# A nanobody against a Saliphagus cupin

The target was a cupin domain-containing protein from Saliphagus.

Target sequence: MTDREPVVRRESEVEYEGVDAAAGLRKGVLVDETDGAPTFALRRFTLEAGAEVPKHTNEVEHEQYVLDGEYVVGIEGDEHEVSAGDSLLIPAGAVHWYRNEGDEQGAFLCAVPNGNDEIELVE

Starting nanobody, numbered sequentially like the target: QVKLEESGGGLVQAGRSLRLSCAASEHLFSLNVMGWFRQAPGKERESVAVITSIGDVASYADSVKGRFTISRDNAKKTLYLQMNSLKPEDTAVYYCAAFPEIMSTDVSWGQGTQVTVSS

Modelled complex:
Amino acid sequence: MTDREPVVRRESEVEYEGVDAAAGLRKGVLVDETDGAPTFALRRFTLEAGAEVPKHTNEVEHEQYVLDGEYVVGIEGDEHEVSAGDSLLIPAGAVHWYRNEGDEQGAFLCAVPNGNDEIELVE
Amino acid sequence: QVKLEESGGGLVQAGRSLRLSCAASEHLFSLNVMGWFRQAPGKERESVAVITSIGDVASYADSVKGRFTISRDNAKKTLYLQMNSLKPEDTAVYYCAAFPEIMSTDVSWGQGTQVTVSS
């Protein structure tokens, strides 16, 4: 029960980093397991005008809420134009990608379960 | 310490080929994603090719499509980059990288191997 400490992280305290595999995508971890959140991590991403995120899969589902802008999300061969206020479920194992062909930055929240967004690697 | 070690770089004439190798520890080779990145003098590091642990190629940079091929050998725990039809613009330090998933910012980097393509 002592690990139930509340966290309020101010926007100015969030550290954003560029995603090396996707130029123009930046990632900010809002709250996650290191803050004592046991079930999932909440992240905010920004996707610059002209940026793309290559096709990939994840071991766990991703749930997203579009904060700003308009961009395209490919999921399992279908393209979806999304805009602020839209919600997405990207199922575990689904091939997906992103493309912002507009003039303005896109942004989204992303919730992901803790753990297995990666194959276990430590022996 | 867990490591990635690149080899196979060098000086090569335009139009020729090189094959880069990256030996990885078992721990790093088992991450979901590996890739090759490059950094030319005065430029930012850019993605060249990215492959998943199951061998699906996630991406190639547009400038290398059709010329470069990424592959992995699970038995040898080695990542490869076959670079054909090399151009002077391909001159850079090439880095092997391993990371948990495509949108990770927690990336393990090799030390790099220099590729110089002479005209």

All structures and outcomes described here are computed predictions, and none was measured experimentally.

## CDR3 and the target's acidic tail

The first mutant carried P100K in the binder's CDR3, where proline only grazed target D117 and E118. Predicted affinity was about that of the parent, the best design so far, which was kept. Lysine brushed the same acidic residues without forming a salt bridge, suggesting that a nearby opposite charge was not enough.

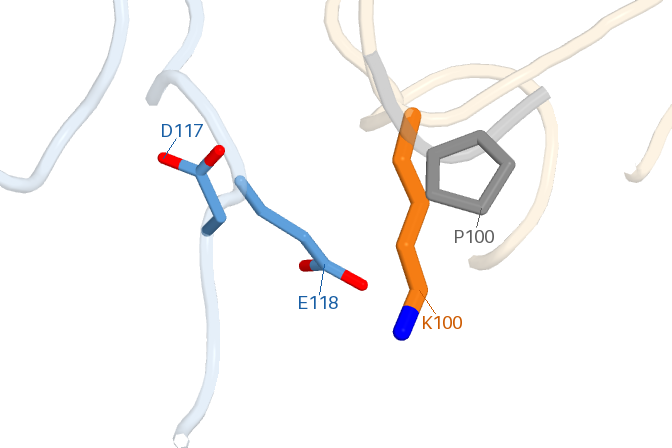
P100K beside target D117 and E118, with the old side chain gray, the new one orange and target residues blue. Each close-up shows one of several predicted models, with close polar atoms joined by dashes; a bond that most other predictions lack is treated as absent in the text.

E101Q removed a binder charge that lay close to the like-charged target D117. In silico, affinity declined relative to the parent, and the mutant could not be placed reliably. Relieving repulsion might have been expected to help, so the carboxylate may have had a role that the starting contacts did not reveal.

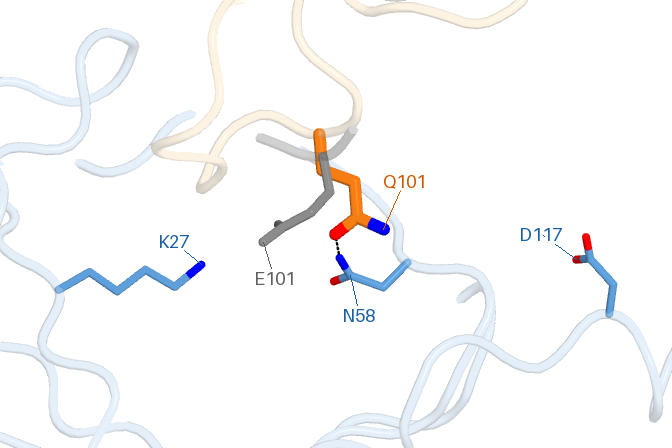
E101Q with target K27, N58 and D117.

E101D+M103L shortened that acidic side chain near target D117 and replaced a methionine resting on target L25, F45 and V53. The pair reduced predicted binding and left the pose uncertain. Branched leucine may have fitted this hydrophobic patch less well than flexible methionine, but this mutant alone could not separate the substitutions.

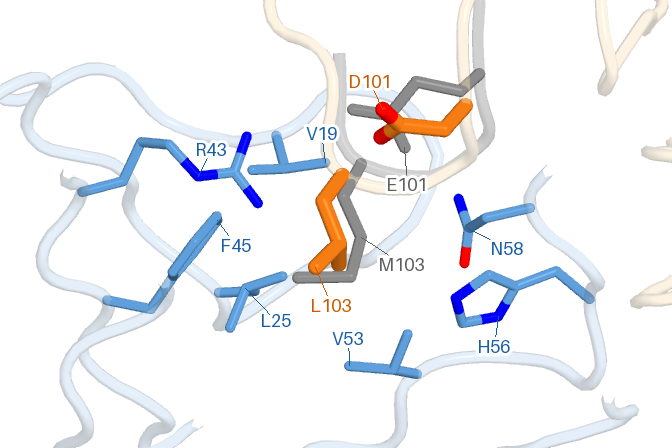
E101D+M103L with target L25, R43, F45, V53, H56 and N58.

In F99V+S104N, the binder lost a phenylalanine that lay against target A21 and a serine that skimmed target V19, D20 and K27. The computed effect was strongly unfavorable for binding, and no dependable pose emerged. Valine may have left a gap, or asparagine may have crowded the loop.

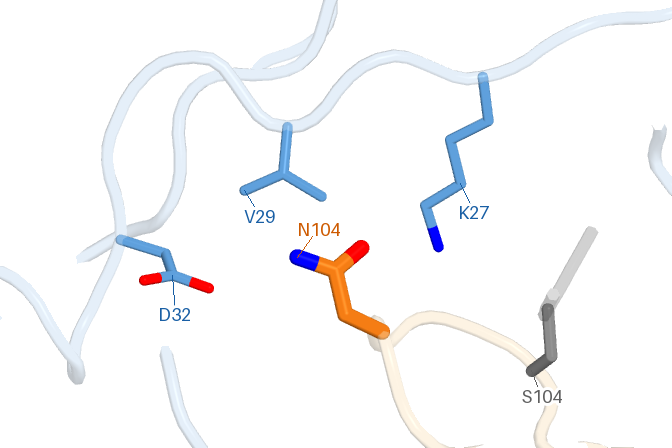
S104N laid onto the parent's pose, with target K27, V29 and D32.

## CDR1 and the edge of CDR3

N32L altered a CDR1 asparagine that packed against target E118 and I119 and hydrogen-bonded to the I119 backbone. Predicted affinity was diminished, and the binder's position became doubtful. Leucine is similar in size but has no side-chain hydrogen-bond donor, so it may have left that backbone without a partner.

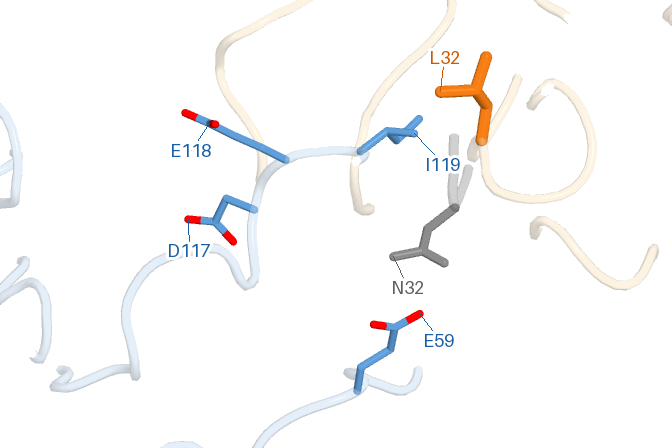
N32L with target E59, D117, E118 and I119.

E26F put an aromatic ring in place of a CDR1 glutamate that had no steady contact with the target. Modelled affinity fell below the parent's, and the mutant had no reliable placement. The contacts did not explain the loss.

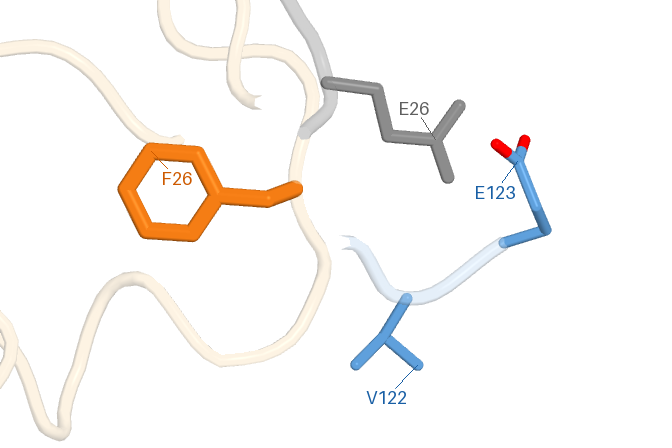
E26F with target V122 and E123.

E101D was then tried alone, again shortening the binder glutamate near target D117. It left predicted binding about as it was, and the parent stayed. The pose shifted, with D101 grazing target N58 and binder M103 gaining contact with target H56. Since aspartate was tolerated and glutamine was not, charge seemed to matter more than length. The result also pointed to M103L as the likelier cause of the loss in E101D+M103L.

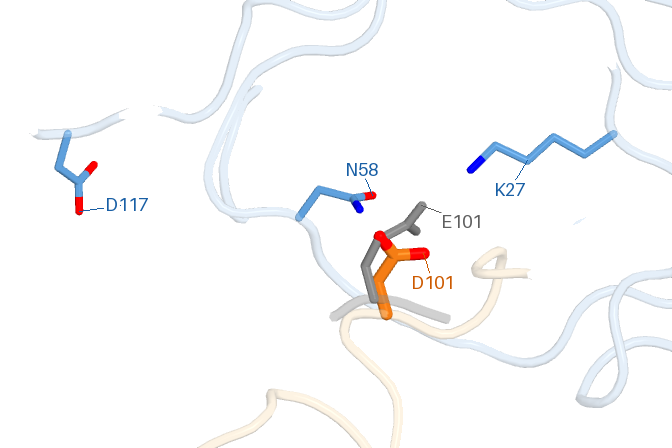
E101D with target K27, N58 and D117.

N32D+S104D placed acids at the binder asparagine bonded to the target I119 backbone and at the serine lightly touching target V19, D20 and K27. The predicted effect on binding was unfavorable, with no trustworthy pose. Like leucine, aspartate lacks the amide donor of N32, and both new charges would have been near target acids. Either substitution could have been responsible.

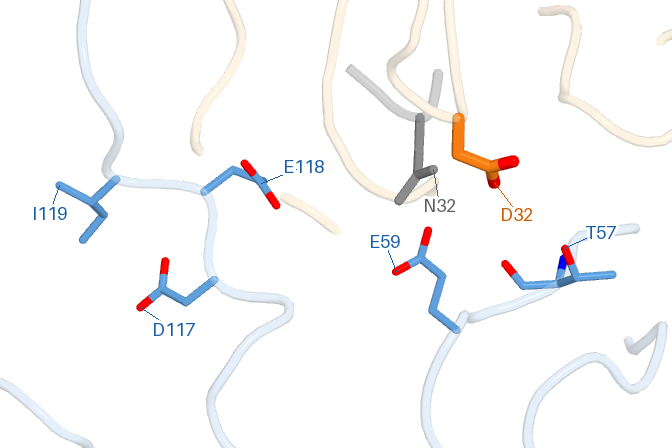
N32D with target T57, E59, D117, E118 and I119.

H27R replaced a CDR1 histidine that made no persistent target contact. Predicted affinity improved, and this mutant became the parent. Arginine made no persistent contact either, so the gain had no direct explanation. Long-range attraction to this acid-rich target was one possibility.

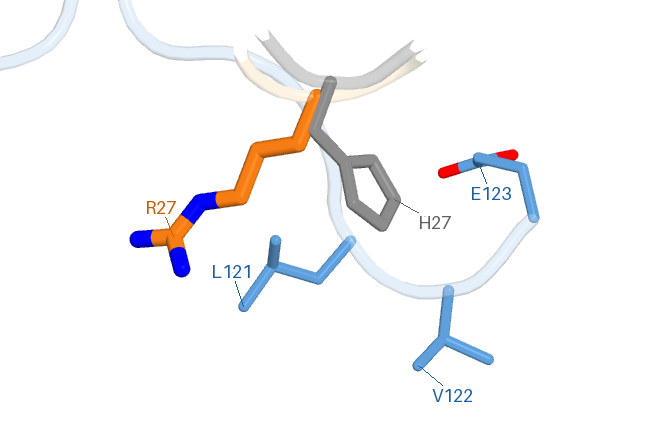
H27R with target L121, V122 and E123.

## The hydrophobic middle of CDR3

On the new parent, I102W enlarged a binder isoleucine that nestled against target A21, P54 and H56. In silico, affinity dropped sharply, and the complex could not be modelled with confidence. The broad, rigid indole was probably too large for the space among these residues.

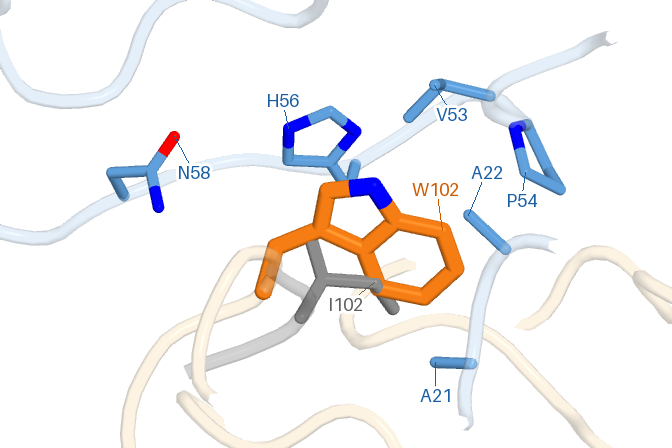
I102W with target A21, A22, V53, P54, H56 and N58.

S59V+I102Y changed the same isoleucine together with a CDR2 serine that leaned on target P54. The pair greatly reduced predicted binding and gave no settled pose. Another poor result with an aromatic at binder position 102 fitted a size limit there, although valine at 59 may also have contributed.

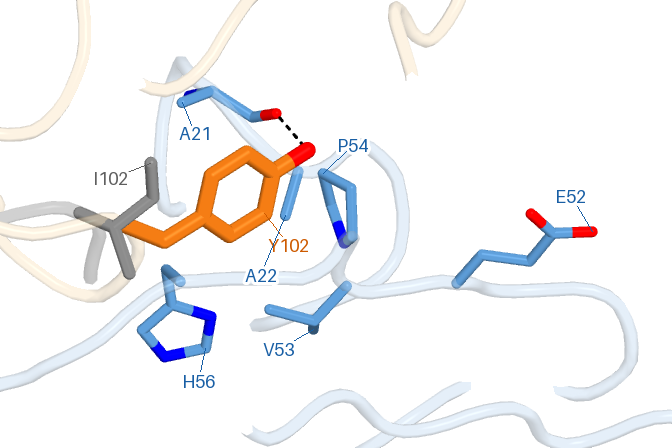
I102Y with target A21, A22, E52, V53, P54 and H56.

T105P replaced a binder threonine that lay across target E17, V19 and K27. The computed effect on binding was markedly unfavorable, and the pose was unresolved. Proline removes both the hydroxyl and the backbone NH while restricting the chain, so it may have bent CDR3 out of its fitting shape.

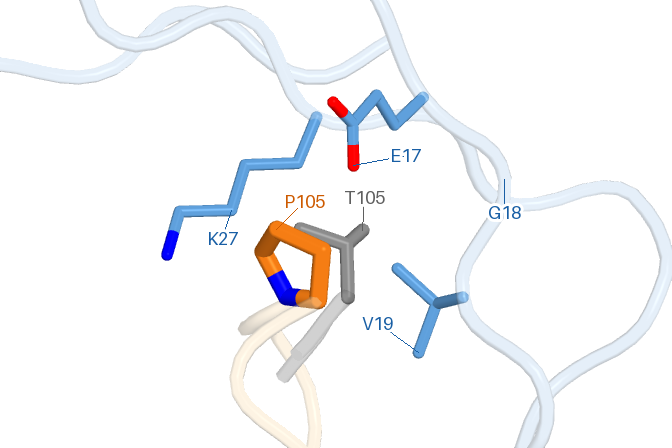
T105P with target E17, G18, V19 and K27.

## The rim formed by CDR1 and CDR2

S30R+P100K changed a CDR1 serine with no steady target contact and the CDR3 proline that now grazed only target D117. Predicted affinity was lower than the parent's, even though K100 formed a salt bridge with target E120. Binder R30 found no lasting partner. P100K had been neutral in the starting design, which cast some suspicion on S30R, but the contacts did not account for the decline.

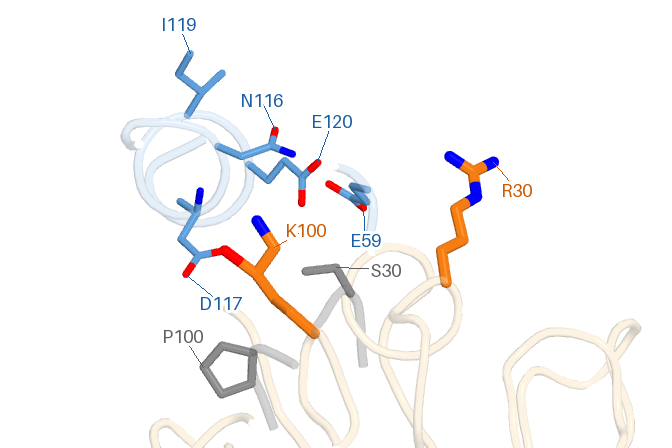
S30R+P100K with target E59, N116, D117, I119 and E120.

S30T+A58Y altered the same serine and a CDR2 alanine in slight contact with target P54 and K55. Modelled affinity declined steeply, and no convincing pose was found. Tyrosine may have been too bulky where alanine just reached the target, though an effect of threonine on CDR1 could not be excluded.

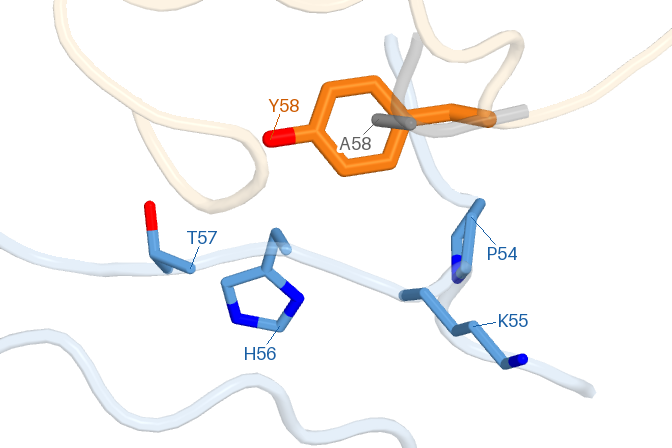
A58Y with target P54, K55, H56 and T57.

S30G+S59R removed the side chain of that noncontacting CDR1 serine and lengthened the CDR2 residue resting on target P54. Together they cut predicted binding severely and left the binder's placement unclear. Arginine may have been crowded or repelled near target K55, and glycine may have loosened CDR1. Every mutant at binder position 30 had fared worse, but each had also carried another substitution.

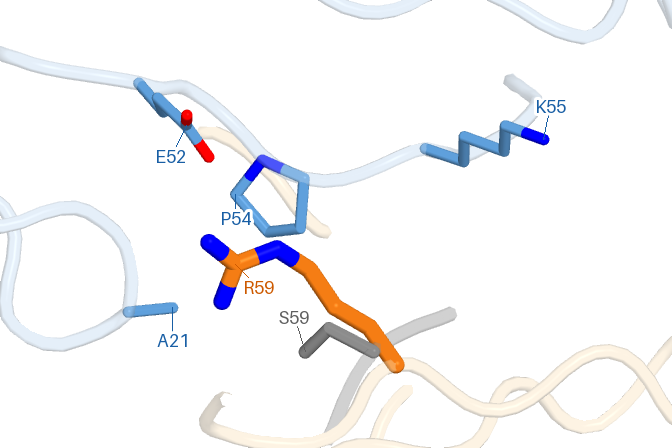
S59R laid onto the parent's pose, with target A21, E52, P54 and K55.

## The flanks of CDR3 and the CDR2 turn

F99D exchanged the binder ring that covered target A21 for a small acid. The predicted effect was highly unfavorable for binding, and the pose was indeterminate. The substitution probably removed nonpolar packing while bringing a negative charge near target D20. Along with F99V+S104N, it suggested that this position needed a large hydrophobic side chain.

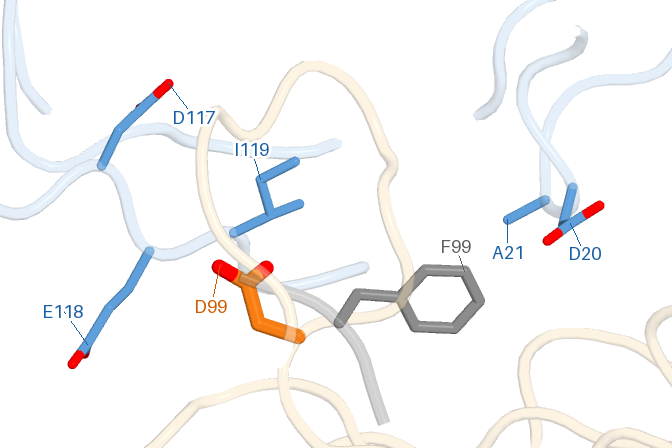
F99D with target D20, A21, D117, E118 and I119.

S104K extended the binder serine that lightly met target V19, D20 and K27. Predicted affinity was greatly diminished, with no reliable complex. Lysine may have lacked room or been repelled by target K27. The paired mutants with asparagine and aspartate here had also lost ground, making limited space the simplest common explanation.

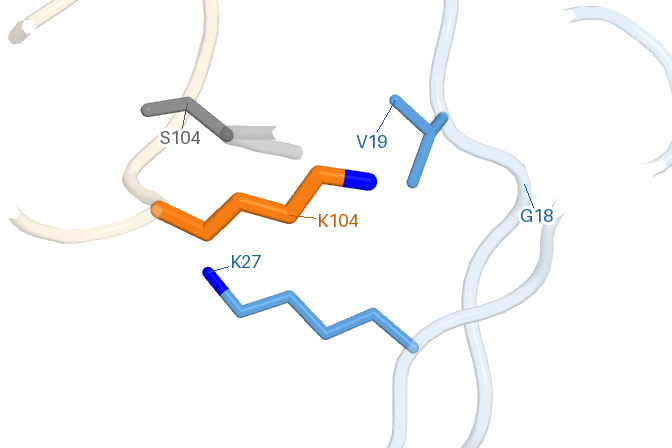
S104K laid onto the parent's pose, with target G18, V19 and K27.

G55R+P100K changed a CDR2 glycine with no stable target contact and the proline that skimmed target D117. In silico, affinity improved greatly over the parent, and both substitutions were kept. Binder R55 formed a salt bridge with target E76 and a hydrogen bond to the target G93 backbone, while K100 had no steady contact.

The pose also shifted. Binder N32 and T52 gained hydrogen bonds to the target T57 backbone, T52 settled against target H56, and binder S59 lost its packing on target P54. Arginine's reach and multiple donors plausibly anchored this arrangement, but G55R was never tried alone, so the gain belonged to the pair.

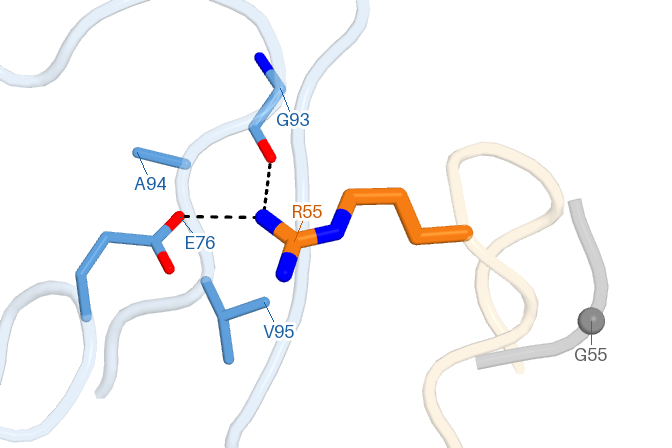
G55R, with the old binder laid onto the new pose, beside target E76, G93, A94 and V95.

## The assembled interface

The best design overall carried H27R+G55R+P100K. Its predicted binding was far better than that of the starting nanobody, and its interface was modelled with confidence.

Final sequence: QVKLEESGGGLVQAGRSLRLSCAASERLFSLNVMGWFRQAPGKERESVAVITSIRDVASYADSVKGRFTISRDNAKKTLYLQMNSLKPEDTAVYYCAAFKEIMSTDVSWGQGTQVTVSS

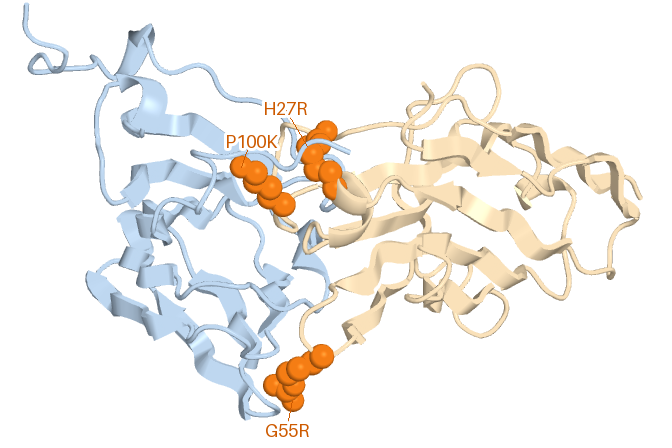
The final complex, with the target pale blue, the binder pale orange and the side chains that differ from the start as orange spheres.

The predictions favored a closely fitted hydrophobic CDR3. Binder M103 lay against target L25, F45, V53, Y98 and F108, where a flexible nonpolar chain appeared to suit. Binder I102 needed a compact aliphatic shape against target A21 and H56, and F99 a large nonpolar face over target A21. Binder T105 met target E17, V19 and K27, while framework F37 and W109 packed on the target loop at D20.

Around this core, the models favored specific polar partners. An acid was preferred at binder position 101, where glutamate ultimately formed salt bridges with target K27 and R43 and a hydrogen bond to target H62. Binder N32, T52, I54 and S59 hydrogen-bonded along the target's K55–T57 loop, with binder V57 packing alongside. Arginine at binder position 55 reached target E76 and G93, and arginine at 27 was favored without any steady contact.

The predictions argued against aromatics at binder position 102, proline at 105, a small or acidic residue at 99, and loss of the charge at 101 or the amide at 32. They also disfavored enlarging S104 and, less certainly, A58 or S59. Added positive charge was not a general remedy on this acidic target, whose modelled interface favored small serines at the tight margins, intact hydrophobic packing and charges set beside well-placed partners.